Engineer: What is the target, and where does the binder sit?

Analyst: It is a DUF6922 domain-containing protein from Candidatus Shapirobacteria, possibly just one domain of it. A nanobody is modelled against a mostly helical site with acidic residues beside a hydrophobic patch. Nothing is measured in a lab: every structure and outcome is a computed prediction.

Engineer: The target sequence is: MGLPKFFQSCFPSYDLTRLNIKKDKNLIVTQILNFGTEKEIEWLGKNYSQEEIEEVVRFPISGMWMKSVLLYWLNIFGIKISQNNLGKAIINLNSI

The starting nanobody is: EVQLVESGGGLVQAGGSLRLSCVASGIIDSTGAMAWYRQPPGNERDWVATILSSLTWYADSVKGRFTVSRDNAKNTLYLQMNSLEPEDTATYYCWDTDRQIWGQGTLVTVSS

Predicted starting complex, target first:
């Protein structure tokens, strides 16, 4: 089953009908945590376990995170990660 | 200016229950996350629980025993603590994530 259509703003370059809640968990969780409204975050909490969401924050996809957003969610869950892992996760526009 | 004041701490025997309150002196935005942390004697502050809108999340050590809730009409965050263990002994702090402010803390002592 795909994502509800109101999520399109979180996934501007994706076809929602091709995203799979199980296979694309890391991407879906990452994008909603970065760009989601309260409604989308509530959907996230009802569709993934706390453990699943925490794992995505603890092992953030490289280059996919706004720094302030990742720090916010690390604080929300009381998670500490190394500065090296934090740095790898952050969108780095200067590397182009 | 918003201030957070915790209350409800005290001495309780293992297996007992306490309910902590955190009252805000200003308007609390219901869209922001609020959390409980605790600092055991001689240790760092540890995360306990977070409430964001209708979502609640808990540290593994308290899951199933503690319940976080809030009453927006009263500007109050609650922590219901059941089946208390001596390891729960700590000063408990309320945290407002959006404003990045702490309360002054309330001491909970759990005796064996």
């Amino acid at each position: 089953m795909g994502l509800p259509k109101f999520f399109q703003s979180c996934f501007p370059s994706y076809d929602l009908t091709r995203l799979n809640i199980k296979k694309d968990k890391n991407l879906i969780v990452t994008q909603i945590l970065n760009f989601g409204t309260e409604k989308e975050i509530e959907w996230l909490g009802k569709n993934y376990s706390q453990e699943e969401i925490e794992e995505v924050v603890r092992f953030p996809i490289s280059g996919m995170w706004m720094k302030s957003v990742l720090l916010y969610w690390l604080n929300i869950f009381g998670i500490k990660i190394s500065q090296n892992n934090l740095g790898k996760a952050i969108i780095n526009l200067n590397s182009i | 200016e918003v201030q957070l004041v915790e209350s409800g701490g005290g001495l309780v025997q293992a297996g007992g229950s306490l309910r902590l309150s955190c009252v805000a002196s200003g308007i609390i935005d219901s869209t922001g996350a609020m959390a409980w942390y605790r600092q055991p004697p001689g240790n760092e502050r540890d995360w306990v629980a977070t409430i964001l809108s209708s979502l609640t999340w808990y540290a593994d050590s308290v899951k199933g025993r503690f319940t976080v809730s809030r009453d927006n009409a009263k500007n109050t965050l609650y922590l219901q603590m059941n089946s208390l263990e001596p390891e729960d002994t700590a000063t408990y702090y309320c945290w407002d994530t959006d404003r990045q402010i702490w309360g002054q803390g309330t001491l909970v002592t759990v005796s064996s």

Analyst: Numbering is sequential along each chain, with no antibody scheme. The best design so far is the template, and edited positions are always the binder's.

Engineer: Round one is T97N in CDR3, where threonine rests against target Y72. Quick sanity check: predicted gain, loss, or wash?

Analyst: A wash, so the template stays. Asparagine only grazes target Y72, N75 and I76, apparently adding no firm contact.

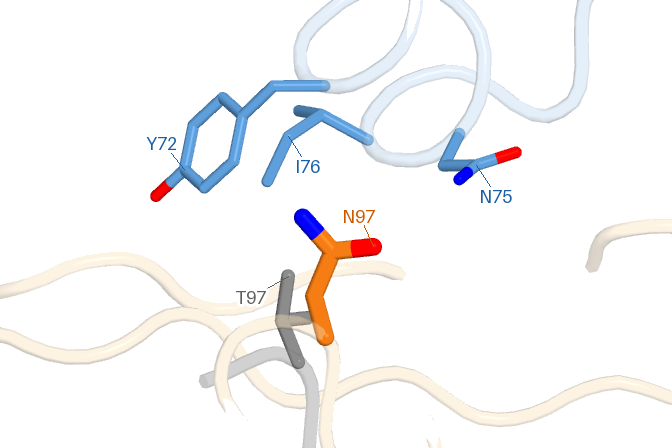
T97N beside target Y72, N75 and I76, with the old side chain gray, the new one orange and target residues blue. Throughout, dashed lines are the polar contacts of just the one model drawn; only those that persist from model to model count as bonds in the text.

Engineer: Next, S54F with T97S. S54 in CDR2 hydrogen-bonds to target E42, and T97 touches target Y72. What happens to binding?

Analyst: It likely goes down sharply, and no reliable pose emerges. Phenylalanine cannot replace serine's hydrogen bond, but either edit could be responsible.

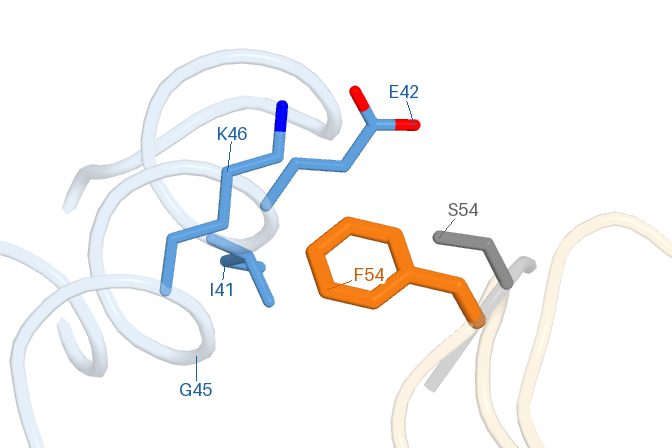
S54F with target I41, E42, G45 and K46.

Engineer: L55 in CDR2 lies against target I41, E42 and G45. Does predicted binding survive L55M intact?

Analyst: No, it weakens greatly, leaving no trustworthy placement. Methionine is also hydrophobic, so leucine's branched shape may be what fits the shallow surface at that glycine.

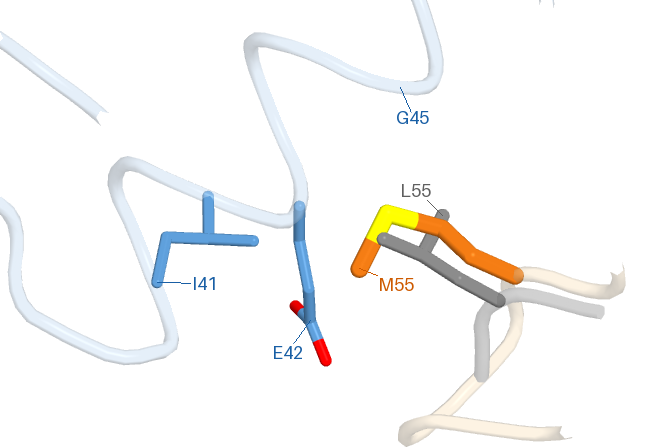
L55M with target I41, E42 and G45.

Engineer: Now A33L with W57Y. A33 in CDR1 brushes target Y72 and I76, while W57 in CDR2 covers target Q50, W73, I76 and F77. Gain, loss, or wash?

Analyst: A large predicted loss, with no dependable pose. Leucine may crowd the interface, or tyrosine may cover too little of the hydrophobic patch.

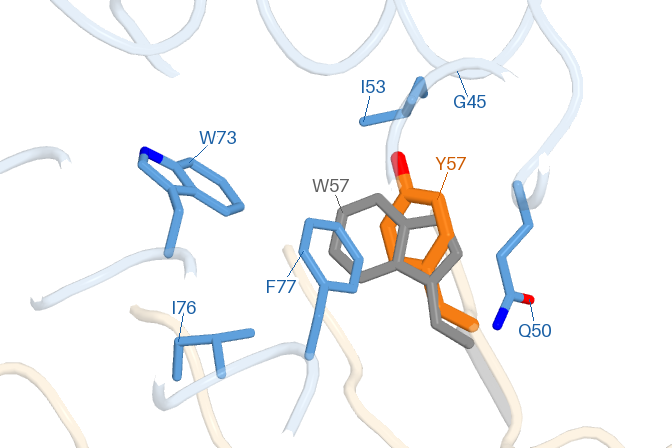
W57Y with target G45, Q50, I53, W73, I76 and F77.

Engineer: What happens with S30R plus T50S? S30 in CDR1 has no stable target contact. T50 in CDR2 touches target I76 and hydrogen-bonds to its backbone.

Analyst: Binding likely goes up, and this becomes the template. Binder S50 keeps both contacts, R30 finds no lasting partner, and A33 now meets target I76. Dropping a methyl might allow closer seating, but neither edit is isolated.

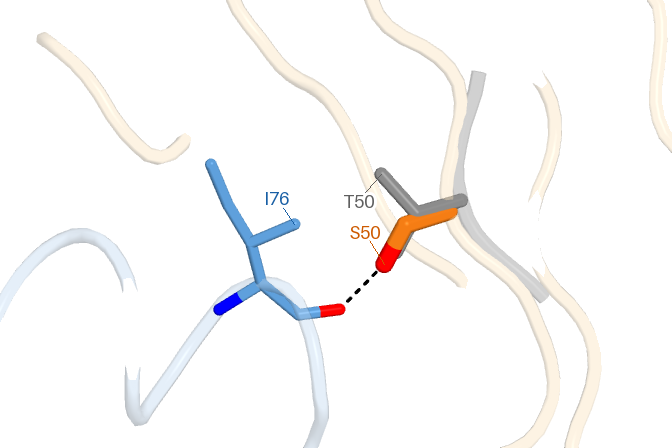
T50S with target I76.

Engineer: Does binding survive S50A with L55F? S50 holds that bond to target I76, and L55 here touches target I41 and G45.

Analyst: No, it is predicted to weaken severely, and the pose is uncertain. Alanine lacks the hydroxyl and phenylalanine adds bulk, so either might be the cause.

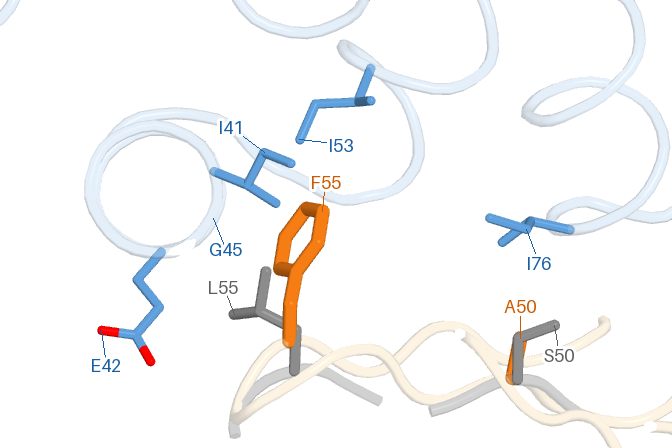
L55F and S50A with target I41, E42, G45, I53 and I76.

Engineer: A quick check on A33V, where alanine now sits against target I76: gain, loss, or wash?

Analyst: A heavy predicted loss, without a credible pose. There seems to be little room beyond a methyl.

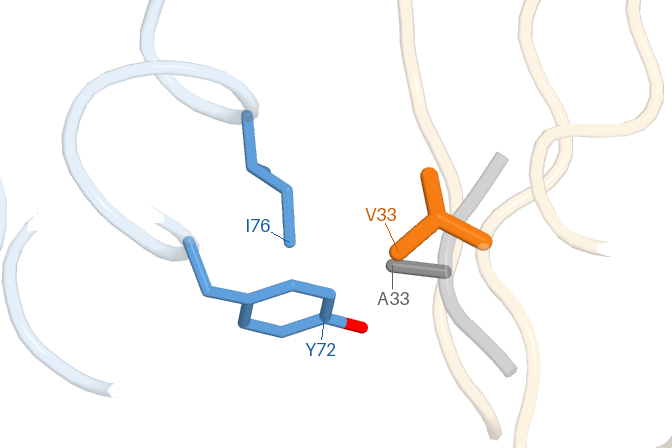
A33V with target Y72 and I76.

Engineer: D98 in CDR3 hydrogen-bonds to target Y72. What happens to binding in the D98E variant?

Analyst: It likely stays put, and the template is unchanged. The longer glutamate keeps the charge but makes no consistent contact, so that bond looks dispensable here.

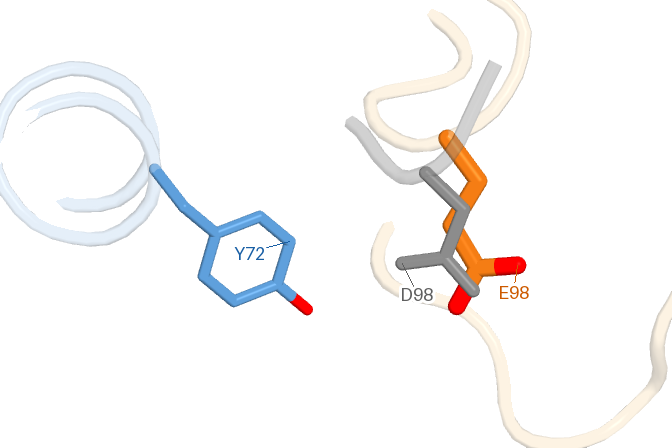
D98E with target Y72.

Engineer: T97 still leans on target Y72. Does binding survive T97N on the current template?

Analyst: Yes, and it is predicted to improve, so N97 is carried forward. Its amide hydrogen-bonds to the backbone of target Y72, and it contacts both Y72 and I76. Binder A33 also reaches that tyrosine. This edit was neutral earlier, so S30R and T50S may have changed how it sits.

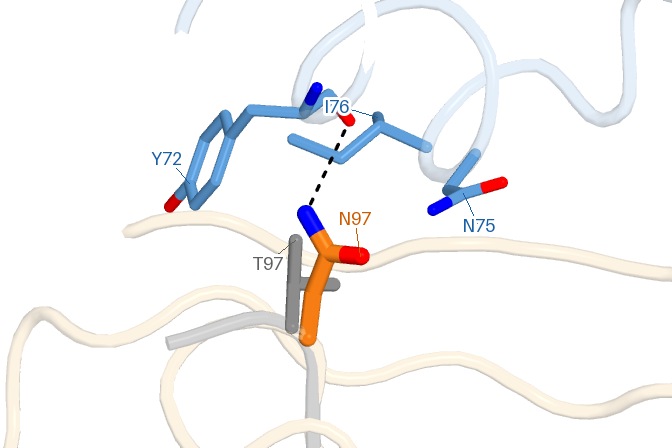
T97N with target Y72, N75 and I76.

Engineer: Then D98L, where aspartate both touches and hydrogen-bonds to target Y72. Gain, loss, or wash?

Analyst: A predicted loss. Leucine makes no lasting contact, and binder A33 loses target Y72. Since glutamate was tolerated without the bond, polarity or charge may matter more here.

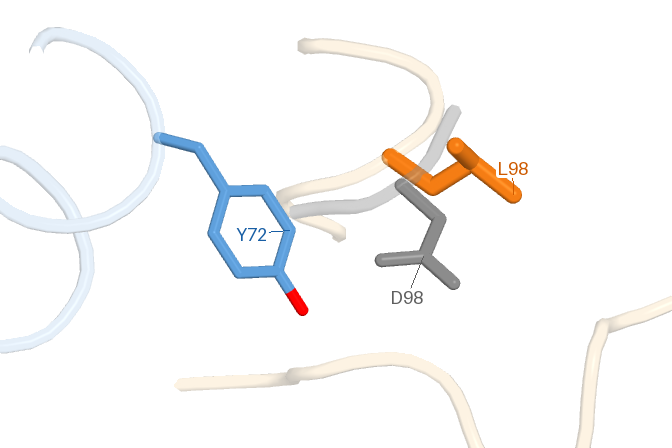
D98L with target Y72.

Engineer: What happens with N97Y? Asparagine has its bond to the backbone of target Y72, plus contact with Y72 and I76.

Analyst: Binding likely goes down. Tyrosine lies against target Y72 and N75, but the backbone bond disappears, as does binder D98's bond to Y72. Binder D60 no longer sits near the like-charged target E51, yet any relief seems too small to compensate.

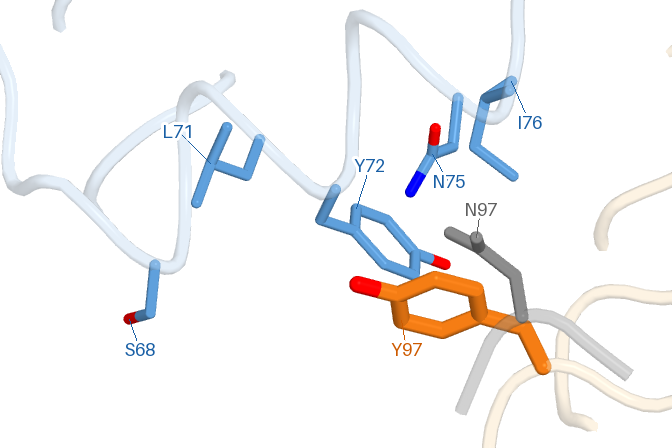
N97Y with target S68, L71, Y72, N75 and I76.

Engineer: G32 in CDR1 has no regular contact with the target. Does binding survive G32L?

Analyst: Yes, the prediction improves, giving a new template. Leucine nestles against target E38, and binder R30 forms a salt bridge to that glutamate, although A33 loses target Y72. Replacing flexible glycine may steady the loop and position the arginine.

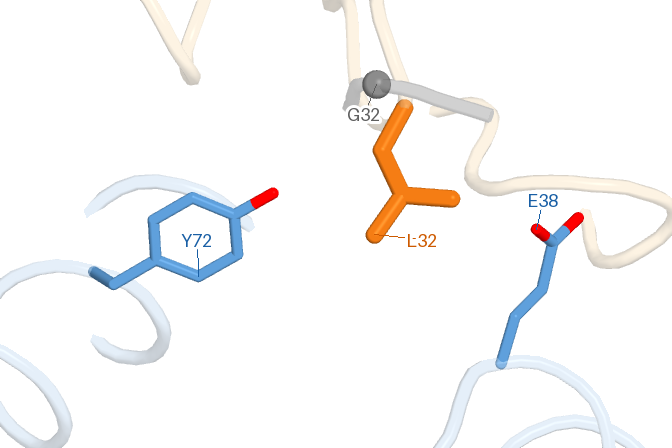
G32L with target E38 and Y72.

Engineer: Sanity check on L55P, with leucine on target I41, E42 and G45: gain, loss, or wash?

Analyst: A steep predicted loss. Proline only skims target I41 and E42. Binder L52 picks up target I76, but R30 loses its salt bridge, and S53 loses its packing on target E38 and its bond to E42. Proline probably fills the space poorly and distorts the loop.

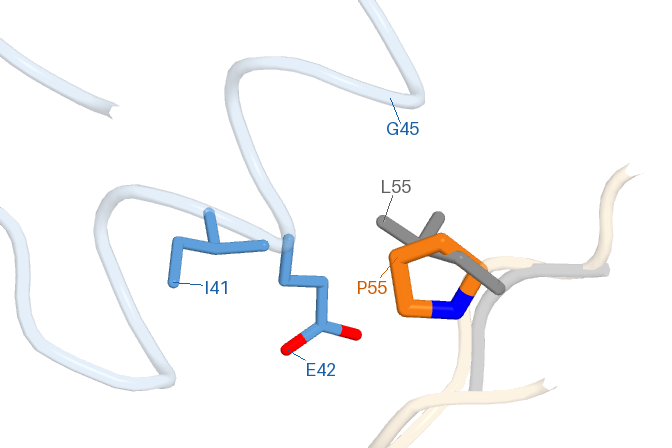
L55P with target I41, E42 and G45.

Engineer: What happens with L55T, replacing the same leucine on target I41, E42 and G45?

Analyst: Binding likely falls a long way. Threonine scarcely reaches target E42, and binder S53 loses its hold on that residue. Leucine's fit apparently supports the neighbouring polar contacts too.

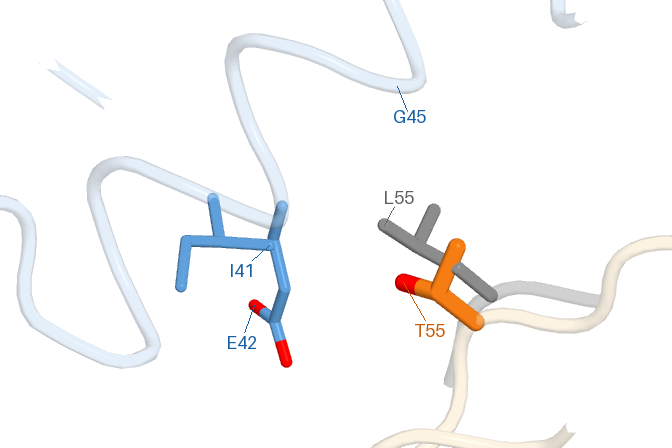
L55T with target I41, E42 and G45.

Engineer: Does binding survive L32V with S50Y? L32 rests on target E38, and S50 touches and bonds to target I76.

Analyst: No, it is expected to weaken drastically, with no convincing pose. Tyrosine may be too large, or valine too short, and the pairing leaves that open.

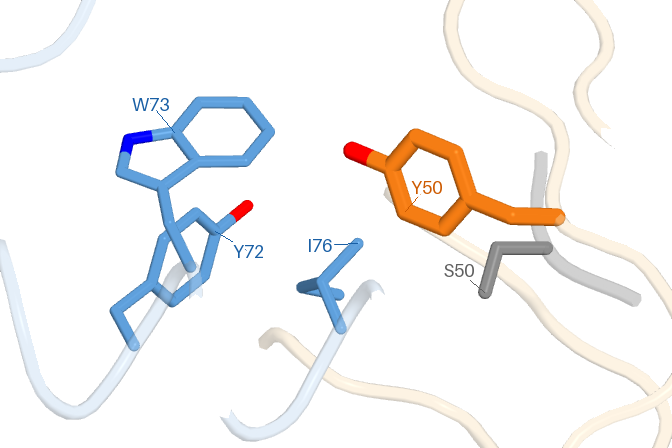
S50Y with target Y72, W73 and I76.

Engineer: And S50Q alone, replacing the serine bonded to the backbone of target I76? Gain, loss, or wash?

Analyst: A major predicted loss, and no reliable placement. Glutamine can donate hydrogen bonds, but is probably too long for a spot that takes serine or threonine.

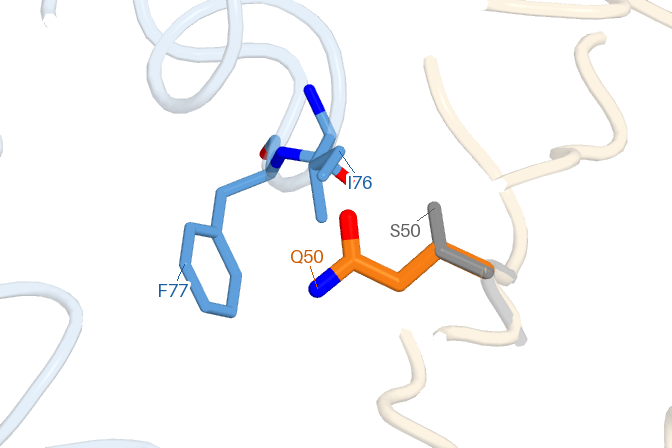
S50Q, laid onto the template's pose, with target I76 and F77.

Engineer: What happens with R30Y plus A33V? R30 forms the salt bridge to target E38, and A33 contacts target I76.

Analyst: Binding likely drops sharply, with the pose unresolved. Tyrosine removes the positive charge, but A33V alone did similar damage earlier, so the cost of R30Y is unknown.

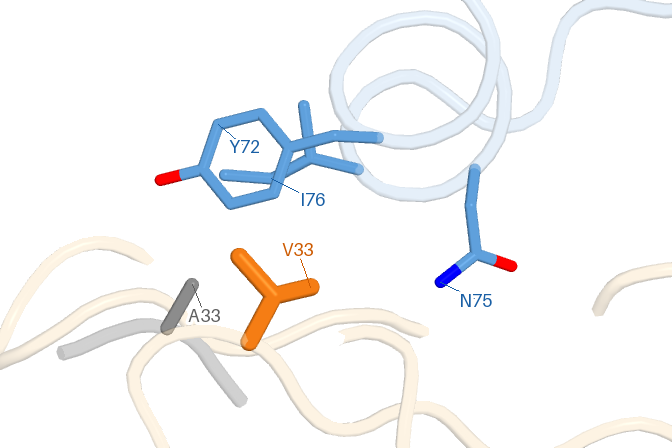
A33V with target Y72, N75 and I76.

Engineer: S54 hydrogen-bonds to target E42. Does binding survive S54P intact?

Analyst: No, predicted binding weakens greatly. Proline touches target E42 but has neither a hydroxyl nor a backbone NH to donate. Binder S53 also loses its bonds to target E38 and E42, suggesting the whole turn is disturbed.

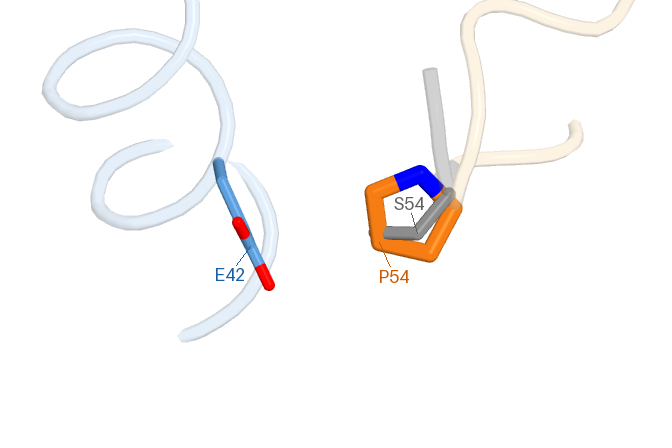
S54P with target E42.

Engineer: Which design is best overall?

Analyst: The one carrying S30R, G32L, T50S and T97N. It is predicted to bind far better than the start, with a confidently modelled interface.

Its sequence is: EVQLVESGGGLVQAGGSLRLSCVASGIIDRTLAMAWYRQPPGNERDWVASILSSLTWYADSVKGRFTVSRDNAKNTLYLQMNSLEPEDTATYYCWDNDRQIWGQGTLVTVSS

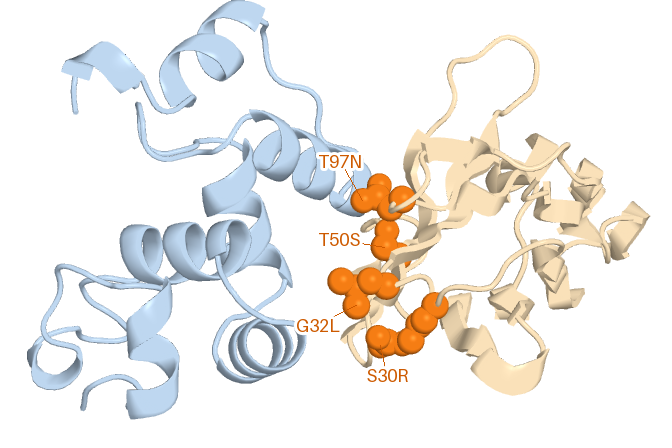
The whole final complex, target pale blue and binder pale orange, with side chains that differ from the start as orange spheres.

Engineer: So what does this target want from a binder?

Analyst: At the acidic target E38 and E42, the predictions favor hydroxyls at binder 53 and 54, with arginine at 30 and leucine at 32. Over target I41 and G45, they favor leucine at binder 55. Near target I76, they favor alanine at binder 33 and a small hydroxyl at 50. Target Y72 suits asparagine at binder 97, with an acidic residue at 98.

Binder W47, L52 and W57 cover the hydrophobic patch of target W73, I76 and F77, while binder E44 and K63 pair with target K80 and E51, though no edit tests these individually. The predictions argue against bulk at binder 33, 50 and 97, proline at 54, leucine at 98, and every replacement tried for L55.